# Side-chain requirements of a minibinder for Pseudomonas glutathione S-transferase

The binder covers a largely nonpolar patch, edged with polar and charged side chains, where the C-terminal segment of Pseudomonas glutathione S-transferase lies beside its N-terminal region. The 83-residue starting design meets this surface mainly through two helices, which follow a long N-terminal loop. All structures and binding outcomes here are computed predictions, not measurements.

Target sequence: MKLFVSSTSPFARIVRILLQEKHIAHEQLMVDPWACPPALIEANPACKVPTLVTGDLSISNSLFIAQYLESAYPDRALPPVTAAELAQTALAFELIEAFASIIIGRRSRDDFDVSPVGLRRRETLIEGLQRLNSTAPVFDNDSTLRMVHIVVVVLVDALRFRFGDAEWVPDIARLDALARRLNQRPAFLTTRPLL

Starting binder: GDDFDDDGRSGQRRPTKNETPAEKIERFFESNAQILKLILEVYAEKFADPDLDPADVAAEFKEALPLFFEDFAQRLKFLLENL

Co-folded model of the target and the binder:
């Protein structure tokens, strides 16, 4: 089993955390997806990370990879999320997508962040982060790891890595605290974004 | 959403324009040293925590540290290919 990744991709980090928390043996392949290296394009014509290669299957998209891992390794499945937790997970994914749209947009325009599309994505991040923070997922000593925890922490770490304490980032103290707690787990700690 | 729009390729914070090979190498080791230091600090605190079983902490550390260095080797290979 091979996983194509980059060191800064939040979507790749979701899969890296899942594989490590589930104790699934794999080979990790570090790539620059923008270079479209031959090994990556052969596995995924979209040239995106994460891309999982298992046997003769190639599976792209972090959500579909997560779904595959649950079905292929049912004895290592995460506990099911509630409907409320599923809504929080979906919102966190939308916010990762809005974050990614800004970072990708910077490659086309130096001033993308303050373009009409860039500002729209920032507004999405502000509102979505405030909403997630108001009902922040809880993880204490008795908690079992669920998908909502992974996606929210990946979002927070990506946000802090790229935007830091930028003035427009709202106060998200509960989400920051969740990230600090879960980043003490080996899978989270060793997969933090890095330039 | 379309995960093709994810930041798998554009998620990296770009260094200053005209970064020399020496500056790229320095930034790489500074960044990796920062993460390694964080890992070591986390485990120093866990070993000092009286509520944690030292054998369990040692098992986690023996898992985490090799994972970091396996990633480090891949990131170093990537750096050298793109100098």
């Amino acid at each position: 089993m091979k996983l194509f990744v980059s060191s800064t991709s939040p979507f790749a980090r979701i899969v890296r955390i899942l594989l490590q928390e589930k104790h699934i043996a794999h080979e990790q392949l570090m790539v620059d997806p923008w270079a479209c290296p031959p090994a990556l394009i052969e596995a995924n014509p979209a040239c995106k990370v994460p891309t999982l290669v298992t046997g003769d299957l190639s599976i792209s998209n972090s959500l579909f990879i997560a779904q595959y891992l649950e079905s292929a390794y049912p004895d290592r499945a995460l506990p099911p999320v509630t409907a409320a937790e599923l809504a929080q997970t979906a919102l966190a994914f939308e916010l990762i997508e809005a974050f990614a749209s800004i970072i990708i947009g910077r490659r086309s325009r130096d001033d993308f962040d303050v373009s009409p599309v860039g500002l729209r994505r920032r507004e999405t991040l502000i509102e979505g982060l405030q909403r997630l923070n108001s009902t922040a997922p809880v993880f204490d000593n008795d908690s079992t790891l669920r998908m909502v925890h992974i996606v929210v922490v990946v979002l927070v770490d990506a946000l802090r890595f790229r935007f830091g304490d930028a003035e427009w980032v709202p106060d998200i103290a509960r989400l920051d605290a969740l990230a600090r707690r879960l980043n003490q787990r080996p899978a989270f700690l060793t997969t933090r974004p890095l330039l | 959403g379309d995960d093709f729009d994810d930041d798998g390729r554009s998620g990296q914070r770009r260094p200053t324009k005209n970064e020399t090979p020496a500056e790229k190498i320095e930034r790489f080791f500074e960044s990796n040293a920062q993460i390694l230091k964080l890992i070591l600090e986390v485990y120093a605190e866990k070993f000092a925590d009286p509520d944690l079983d030292p054998a369990d902490v040692a098992a986690e550390f023996k898992e985490a540290l090799p994972l970091f260095f396996e990633d480090f080797a891949q990131r170093l290979k990537f750096l050298l290919e793109n100098l």

Each trial is compared with the current lead, initially the starting binder, and its mutations carry forward only where stated.

## 1. F78D

In binder helix 2, Phe78 rests against target Met30, Val31 and Asp32. With F78D, predicted affinity decreases. Asp78 only grazes target Asp32, and the binder moves, bringing its Phe4 against target Trp34. The likely cost is exchanging a broad nonpolar contact for a negative charge beside another.

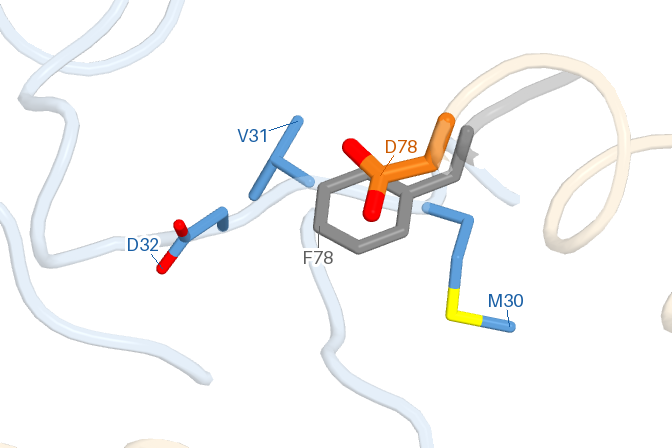
F78D, with the old side chain in gray, the new one in orange, and target Met30, Val31 and Asp32 in blue. Only one of the repeated predictions is pictured each time, with dashes for its possible hydrogen bonds; only those that persist from model to model count as bonds in the text.

## 2. E63V

E63V replaces a helix 2 glutamate that lightly brushes target Gln20 and His23. Predicted affinity is essentially unchanged. The binder repositions, and valine just reaches target Pro186, suggesting that neither side chain contributes much here.

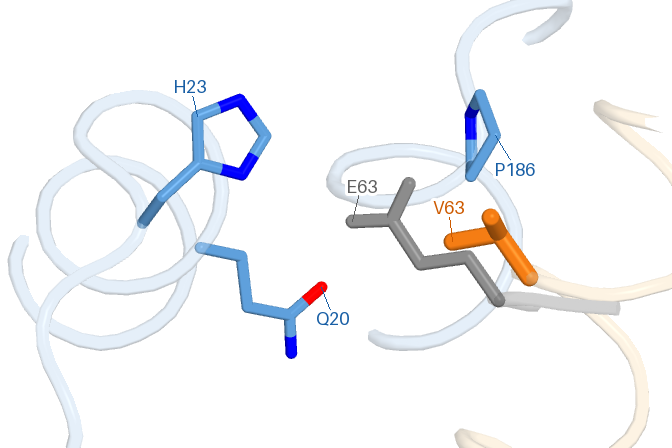
E63V with target Gln20, His23 and Pro186.

## 3. R14Q

Arg14, in the binder loop, has no stable contact with the target. R14Q leaves predicted affinity about the same. Gln14 is equally unengaged, although the binder settles differently and its Asp6 gains a hydrogen bond to target Thr8.

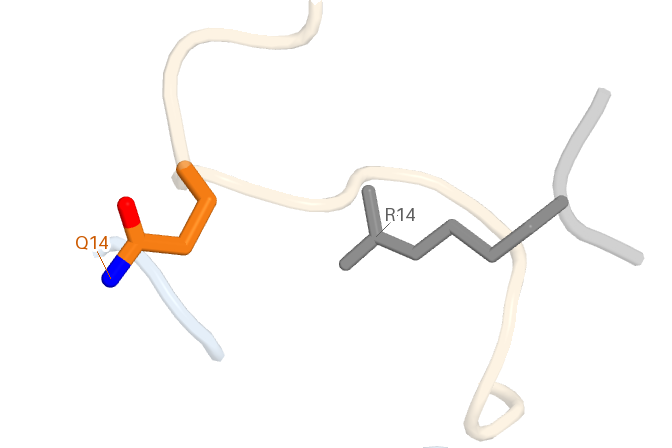
R14Q, with the old binder overlaid on the new pose and no target residue near enough to draw.

## 4. S10G and Q12I

This trial pairs S10G, at a loop serine without a lasting contact, with Q12I, at a glutamine that skims target Leu195. Predicted affinity holds steady. In an altered pose, Gly10 grazes target Arg106 and Arg162, while Ile12 has no consistent partner. One marginal contact appears to be traded for others.

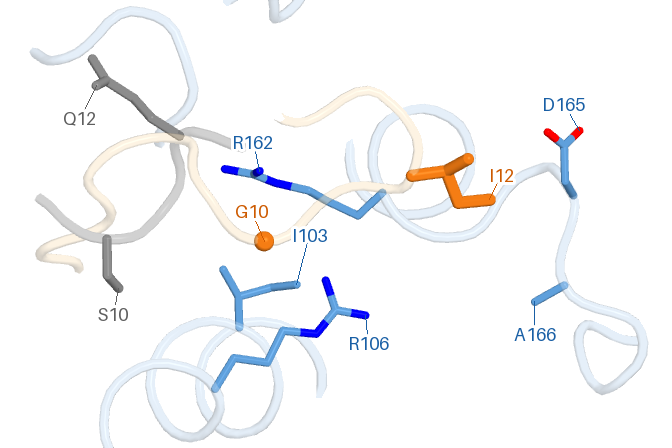
S10G and Q12I, with the old binder overlaid on the new pose, near target Ile103, Arg106, Arg162, Asp165 and Ala166.

## 5. S31N

Ser31 in binder helix 1 lies against target Leu194. With S31N, predicted affinity increases, and the variant becomes the current lead. Asn31 forms a hydrogen bond to the backbone of target Leu195; the binder also shifts, separating its Val42 from target Gln184. The longer amide side chain probably reaches a backbone group that serine cannot.

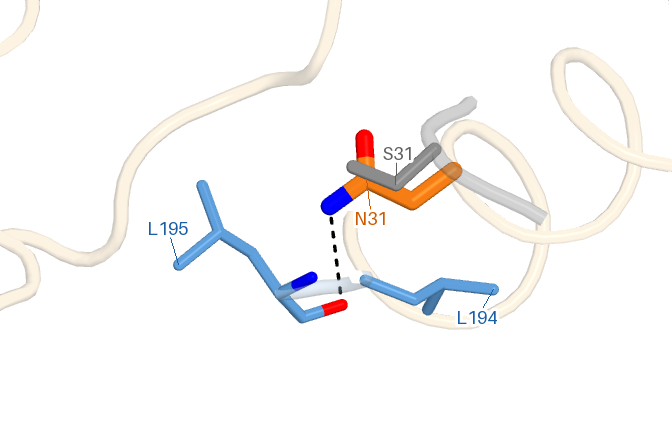
S31N with target Leu194 and Leu195.

## 6. P15M

P15M changes a loop proline that sits against target Leu195 in the current lead. Predicted affinity decreases sharply. The binder reorients, placing Met15 against target Asp110 and binder Phe4 against target Ser9, Pro10 and Phe99. Binder Ser10 leaves target Phe161, and binder Gln12 loses hydrogen bonds to the backbone of target Pro193 and Leu195. Proline's rigid ring may hold the loop in the shape those contacts require.

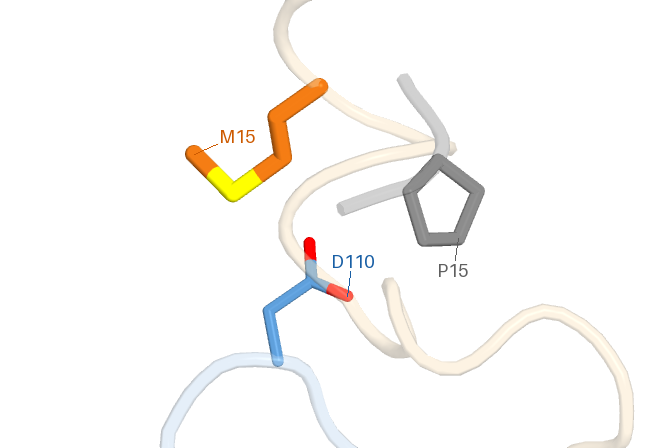
P15M near target Asp110, with the old binder overlaid on the new pose.

## 7. Q12V and D71Q

Binder Gln12 hydrogen-bonds to the backbone of target Pro193 and Leu195 and contacts Leu194. Asp71, in helix 2, makes a salt bridge with target Arg16 and a hydrogen bond to Gln28. When Q12V and D71Q are combined, predicted affinity decreases.

Val12 has no stable partner, while Gln71 hydrogen-bonds to target Arg16 and the Thr190 backbone. As the binder moves, its Leu67 meets target Pro186, but its Asn31 and Asn32 lose their hold on target Leu195 and Leu194, respectively. Valine's side chain cannot hydrogen-bond and glutamine lacks aspartate's charge, so either mutation could be responsible.

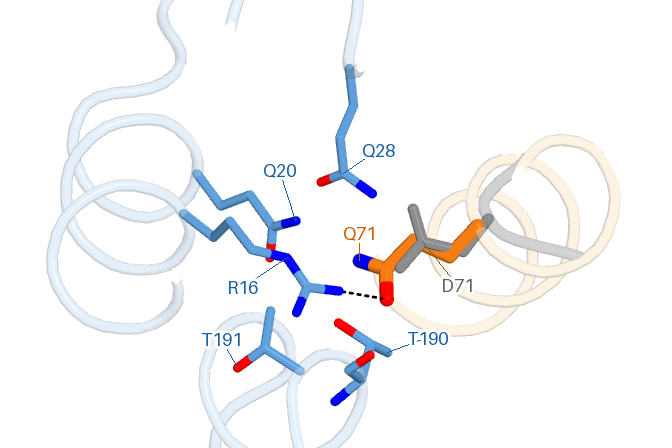
D71Q with target Arg16, Gln20, Gln28, Thr190 and Thr191.

## 8. R9G

R9G removes a loop arginine that forms a salt bridge with target Asp165. There is little change in predicted affinity. Gly9 makes only glancing contact with target Arg160, Phe161 and Gly164. The salt bridge seems dispensable, perhaps because water competes for both charges.

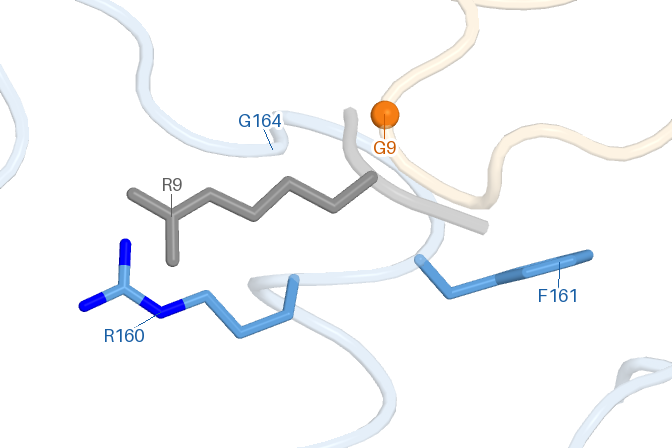
R9G near target Arg160, Phe161 and Gly164, with the old binder overlaid on the new pose.

## 9. I35L

In helix 1, binder Ile35 contacts target Leu194. Predicted affinity increases with I35L, which is carried forward. Leu35 keeps the same partner, while binder Asn32 loses touch with it. Leucine's different branching may suit the surface or the helix better, but the contacts alone do not explain the gain.

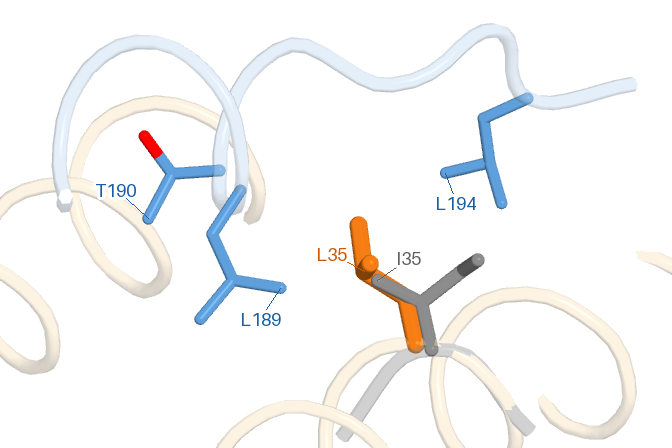
I35L with target Leu189, Thr190 and Leu194.

## 10. R9G

R9G is now applied to the lead containing Leu35, in which binder Arg9 lies against target Gly164. Predicted affinity again stays level. Gly9 only brushes target Arg160 and Gly164, further suggesting that the arginine adds little.

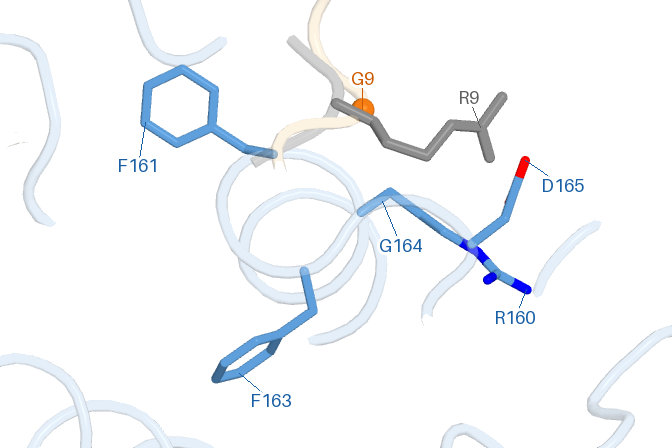
R9G with target Arg160, Phe161, Phe163, Gly164 and Asp165.

## 11. G1R

The binder's N-terminal Gly1 is in faint contact with target Asp32 and Arg107. G1R makes no appreciable difference to predicted affinity. Arg1 hydrogen-bonds to target Arg107 through its own backbone, a bond that may be worth little at a flexible chain end.

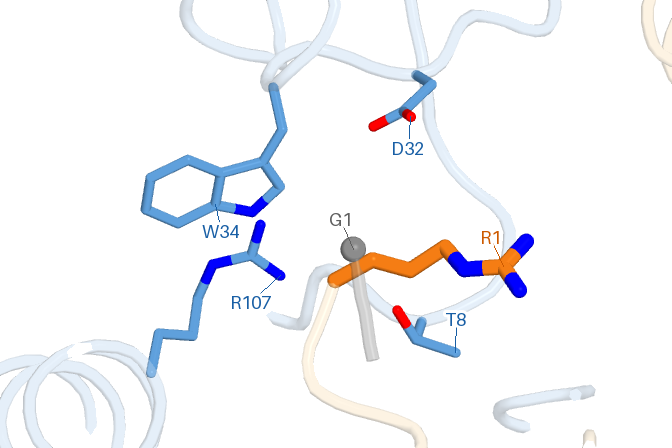
G1R with target Thr8, Asp32, Trp34 and Arg107.

## 12. P66E and Q74A

P66E and Q74A both fall in helix 2, where Pro66 has no regular target contact and Gln74 leans on target Gln28. Predicted affinity increases, and both mutations join the current lead.

Glu66 remains unengaged, while Ala74 sits against target Met30. Binder Leu67 gains contact with target Pro186, and binder Gly8 loses a backbone hydrogen bond to target Arg162. Removing proline may regularize the helix, and alanine may fit well beside methionine, but the trial does not separate these effects.

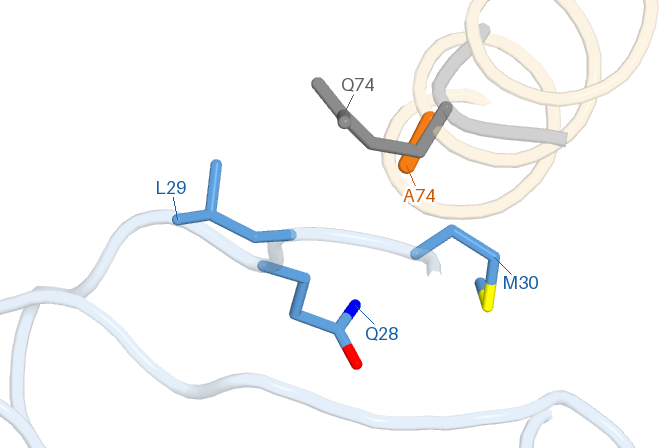
Q74A with target Gln28, Leu29 and Met30.

## 13. K46E and A64V

Lys46 in binder helix 1 lies along target Gln184 and hydrogen-bonds to its backbone, while Ala64 in helix 2 contacts target Pro186. With K46E and A64V together, predicted affinity decreases. Glu46 disengages, and Val64 touches both target Pro186 and Thr190. Losing lysine's hydrogen-bond donor is a plausible cause, although crowding by valine cannot be excluded.

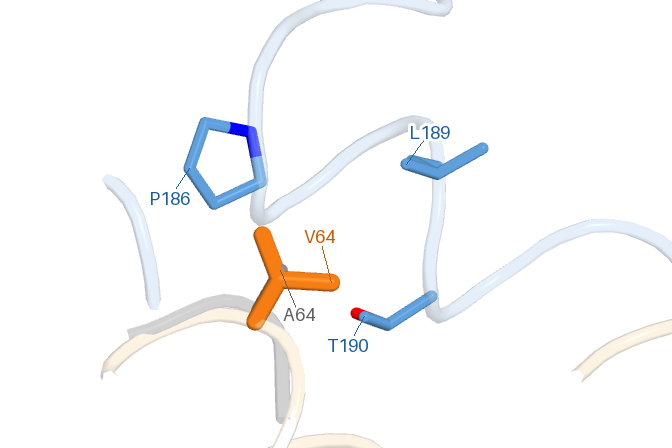
A64V with target Pro186, Leu189 and Thr190.

## 14. F4D

F4D replaces a loop phenylalanine that rests on target Arg162. Predicted affinity remains comparable. Asp4 makes no persistent contact, so the aromatic ring probably contributes little here.

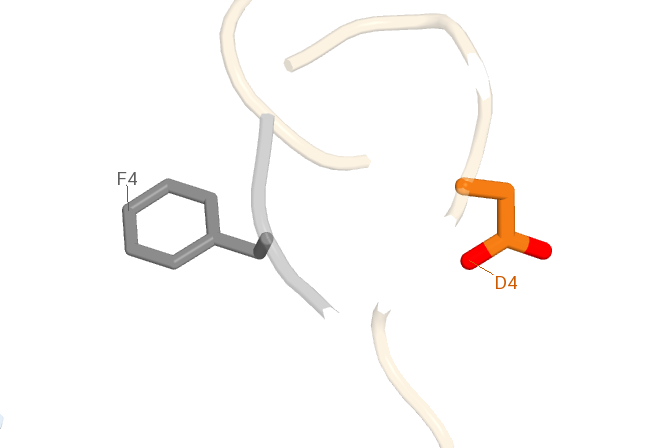
F4D, with the old binder overlaid on the new pose and no target residue near enough to draw.

## 15. D7A

Asp7 in the binder loop only skirts target Gly164 and Asp165. After D7A, predicted affinity is much the same. Ala7 has no stable partner, consistent with a peripheral position.

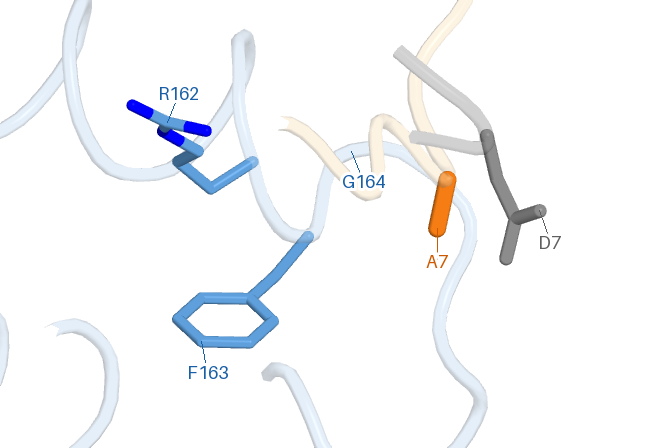
D7A with target Arg162, Phe163 and Gly164.

## 16. D5R

D5R reverses the charge of a loop residue in slight contact with target Arg106, Arg162 and Phe163. Predicted affinity hardly moves. Arg5 still grazes target Arg162 and Phe163, apparently too loosely for its charge to matter.

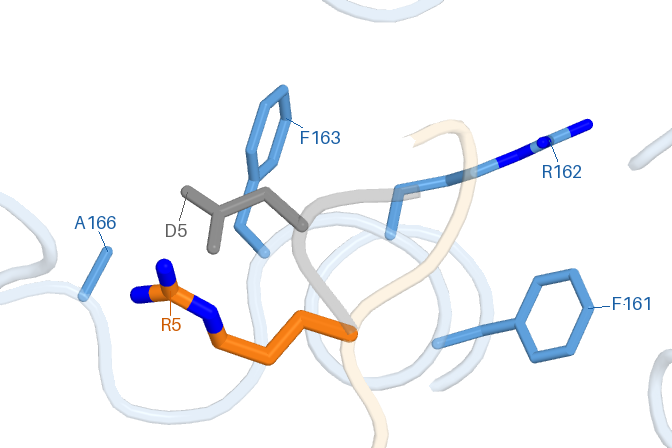
D5R near target Phe161, Arg162, Phe163 and Ala166, with the old binder overlaid on the new pose.

## 17. R27Q

Arg27 in binder helix 1 makes marginal contact with target Leu195. With R27Q, predicted affinity decreases. Gln27 has no lasting contact, the binder shifts, and its Gln12 loses its interactions with target Pro193, Leu194 and Leu195. Arginine may support this arrangement indirectly, possibly by attracting the target's terminal carboxylate.

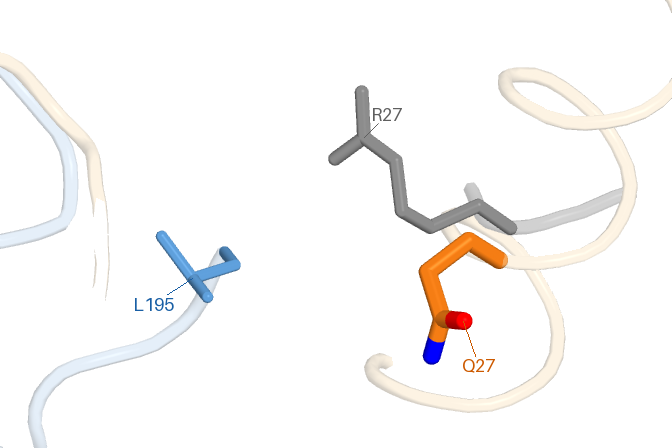
R27Q with target Leu195.

## Final design and target preferences

The best design is the lead from trial 12, carrying S31N, I35L, P66E and Q74A. Its predicted affinity is far higher than that of the starting binder, and its interface is modeled with confidence.

Final binder: GDDFDDDGRSGQRRPTKNETPAEKIERFFENNAQLLKLILEVYAEKFADPDLDPADVAAEFKEALELFFEDFAARLKFLLENL

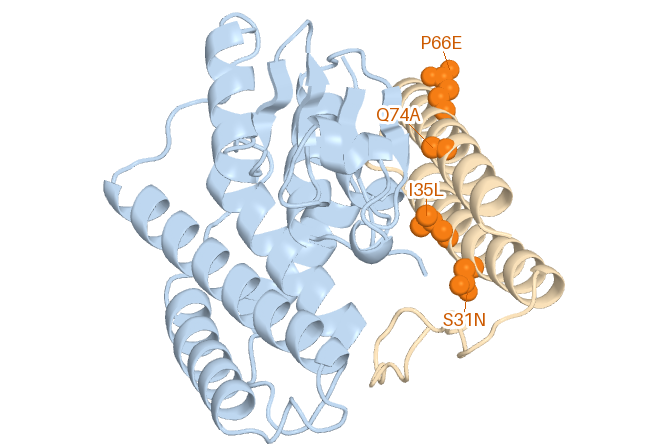
The final complex, with the target in pale blue, the binder in pale orange and side chains that differ from the start as orange spheres.

The predictions favor a nonpolar core on the two binder helices. Leu35 meets target Leu194; Leu38, Ile39 and Val42 cover target Leu189; and Ala64 and Leu67 lie against target Pro186. Position 78 favors an aromatic ring over an acid beside target Met30, Val31 and Asp32. Glu66 and Ala74 are favored as a pair.

Around this core, the models favor polar side chains that reach the target backbone: binder Asn31 and Gln12 at the C-terminus, and Lys46 at target Gln184. Binder Asp71 supplies an acid for target Arg16. The evidence for Gln12, Lys46 and Asp71 comes from paired mutations, and Gln12 appears replaceable before its hydrogen bonds form.

Binder positions 1, 4, 5, 7, 9, 14 and 63 tolerate the mutations tried. The changes to avoid, according to the predictions, are F78D, R27Q, Q12V with D71Q, K46E with A64V, and above all P15M, which removes a proline that appears to hold the loop against the target's C-terminus.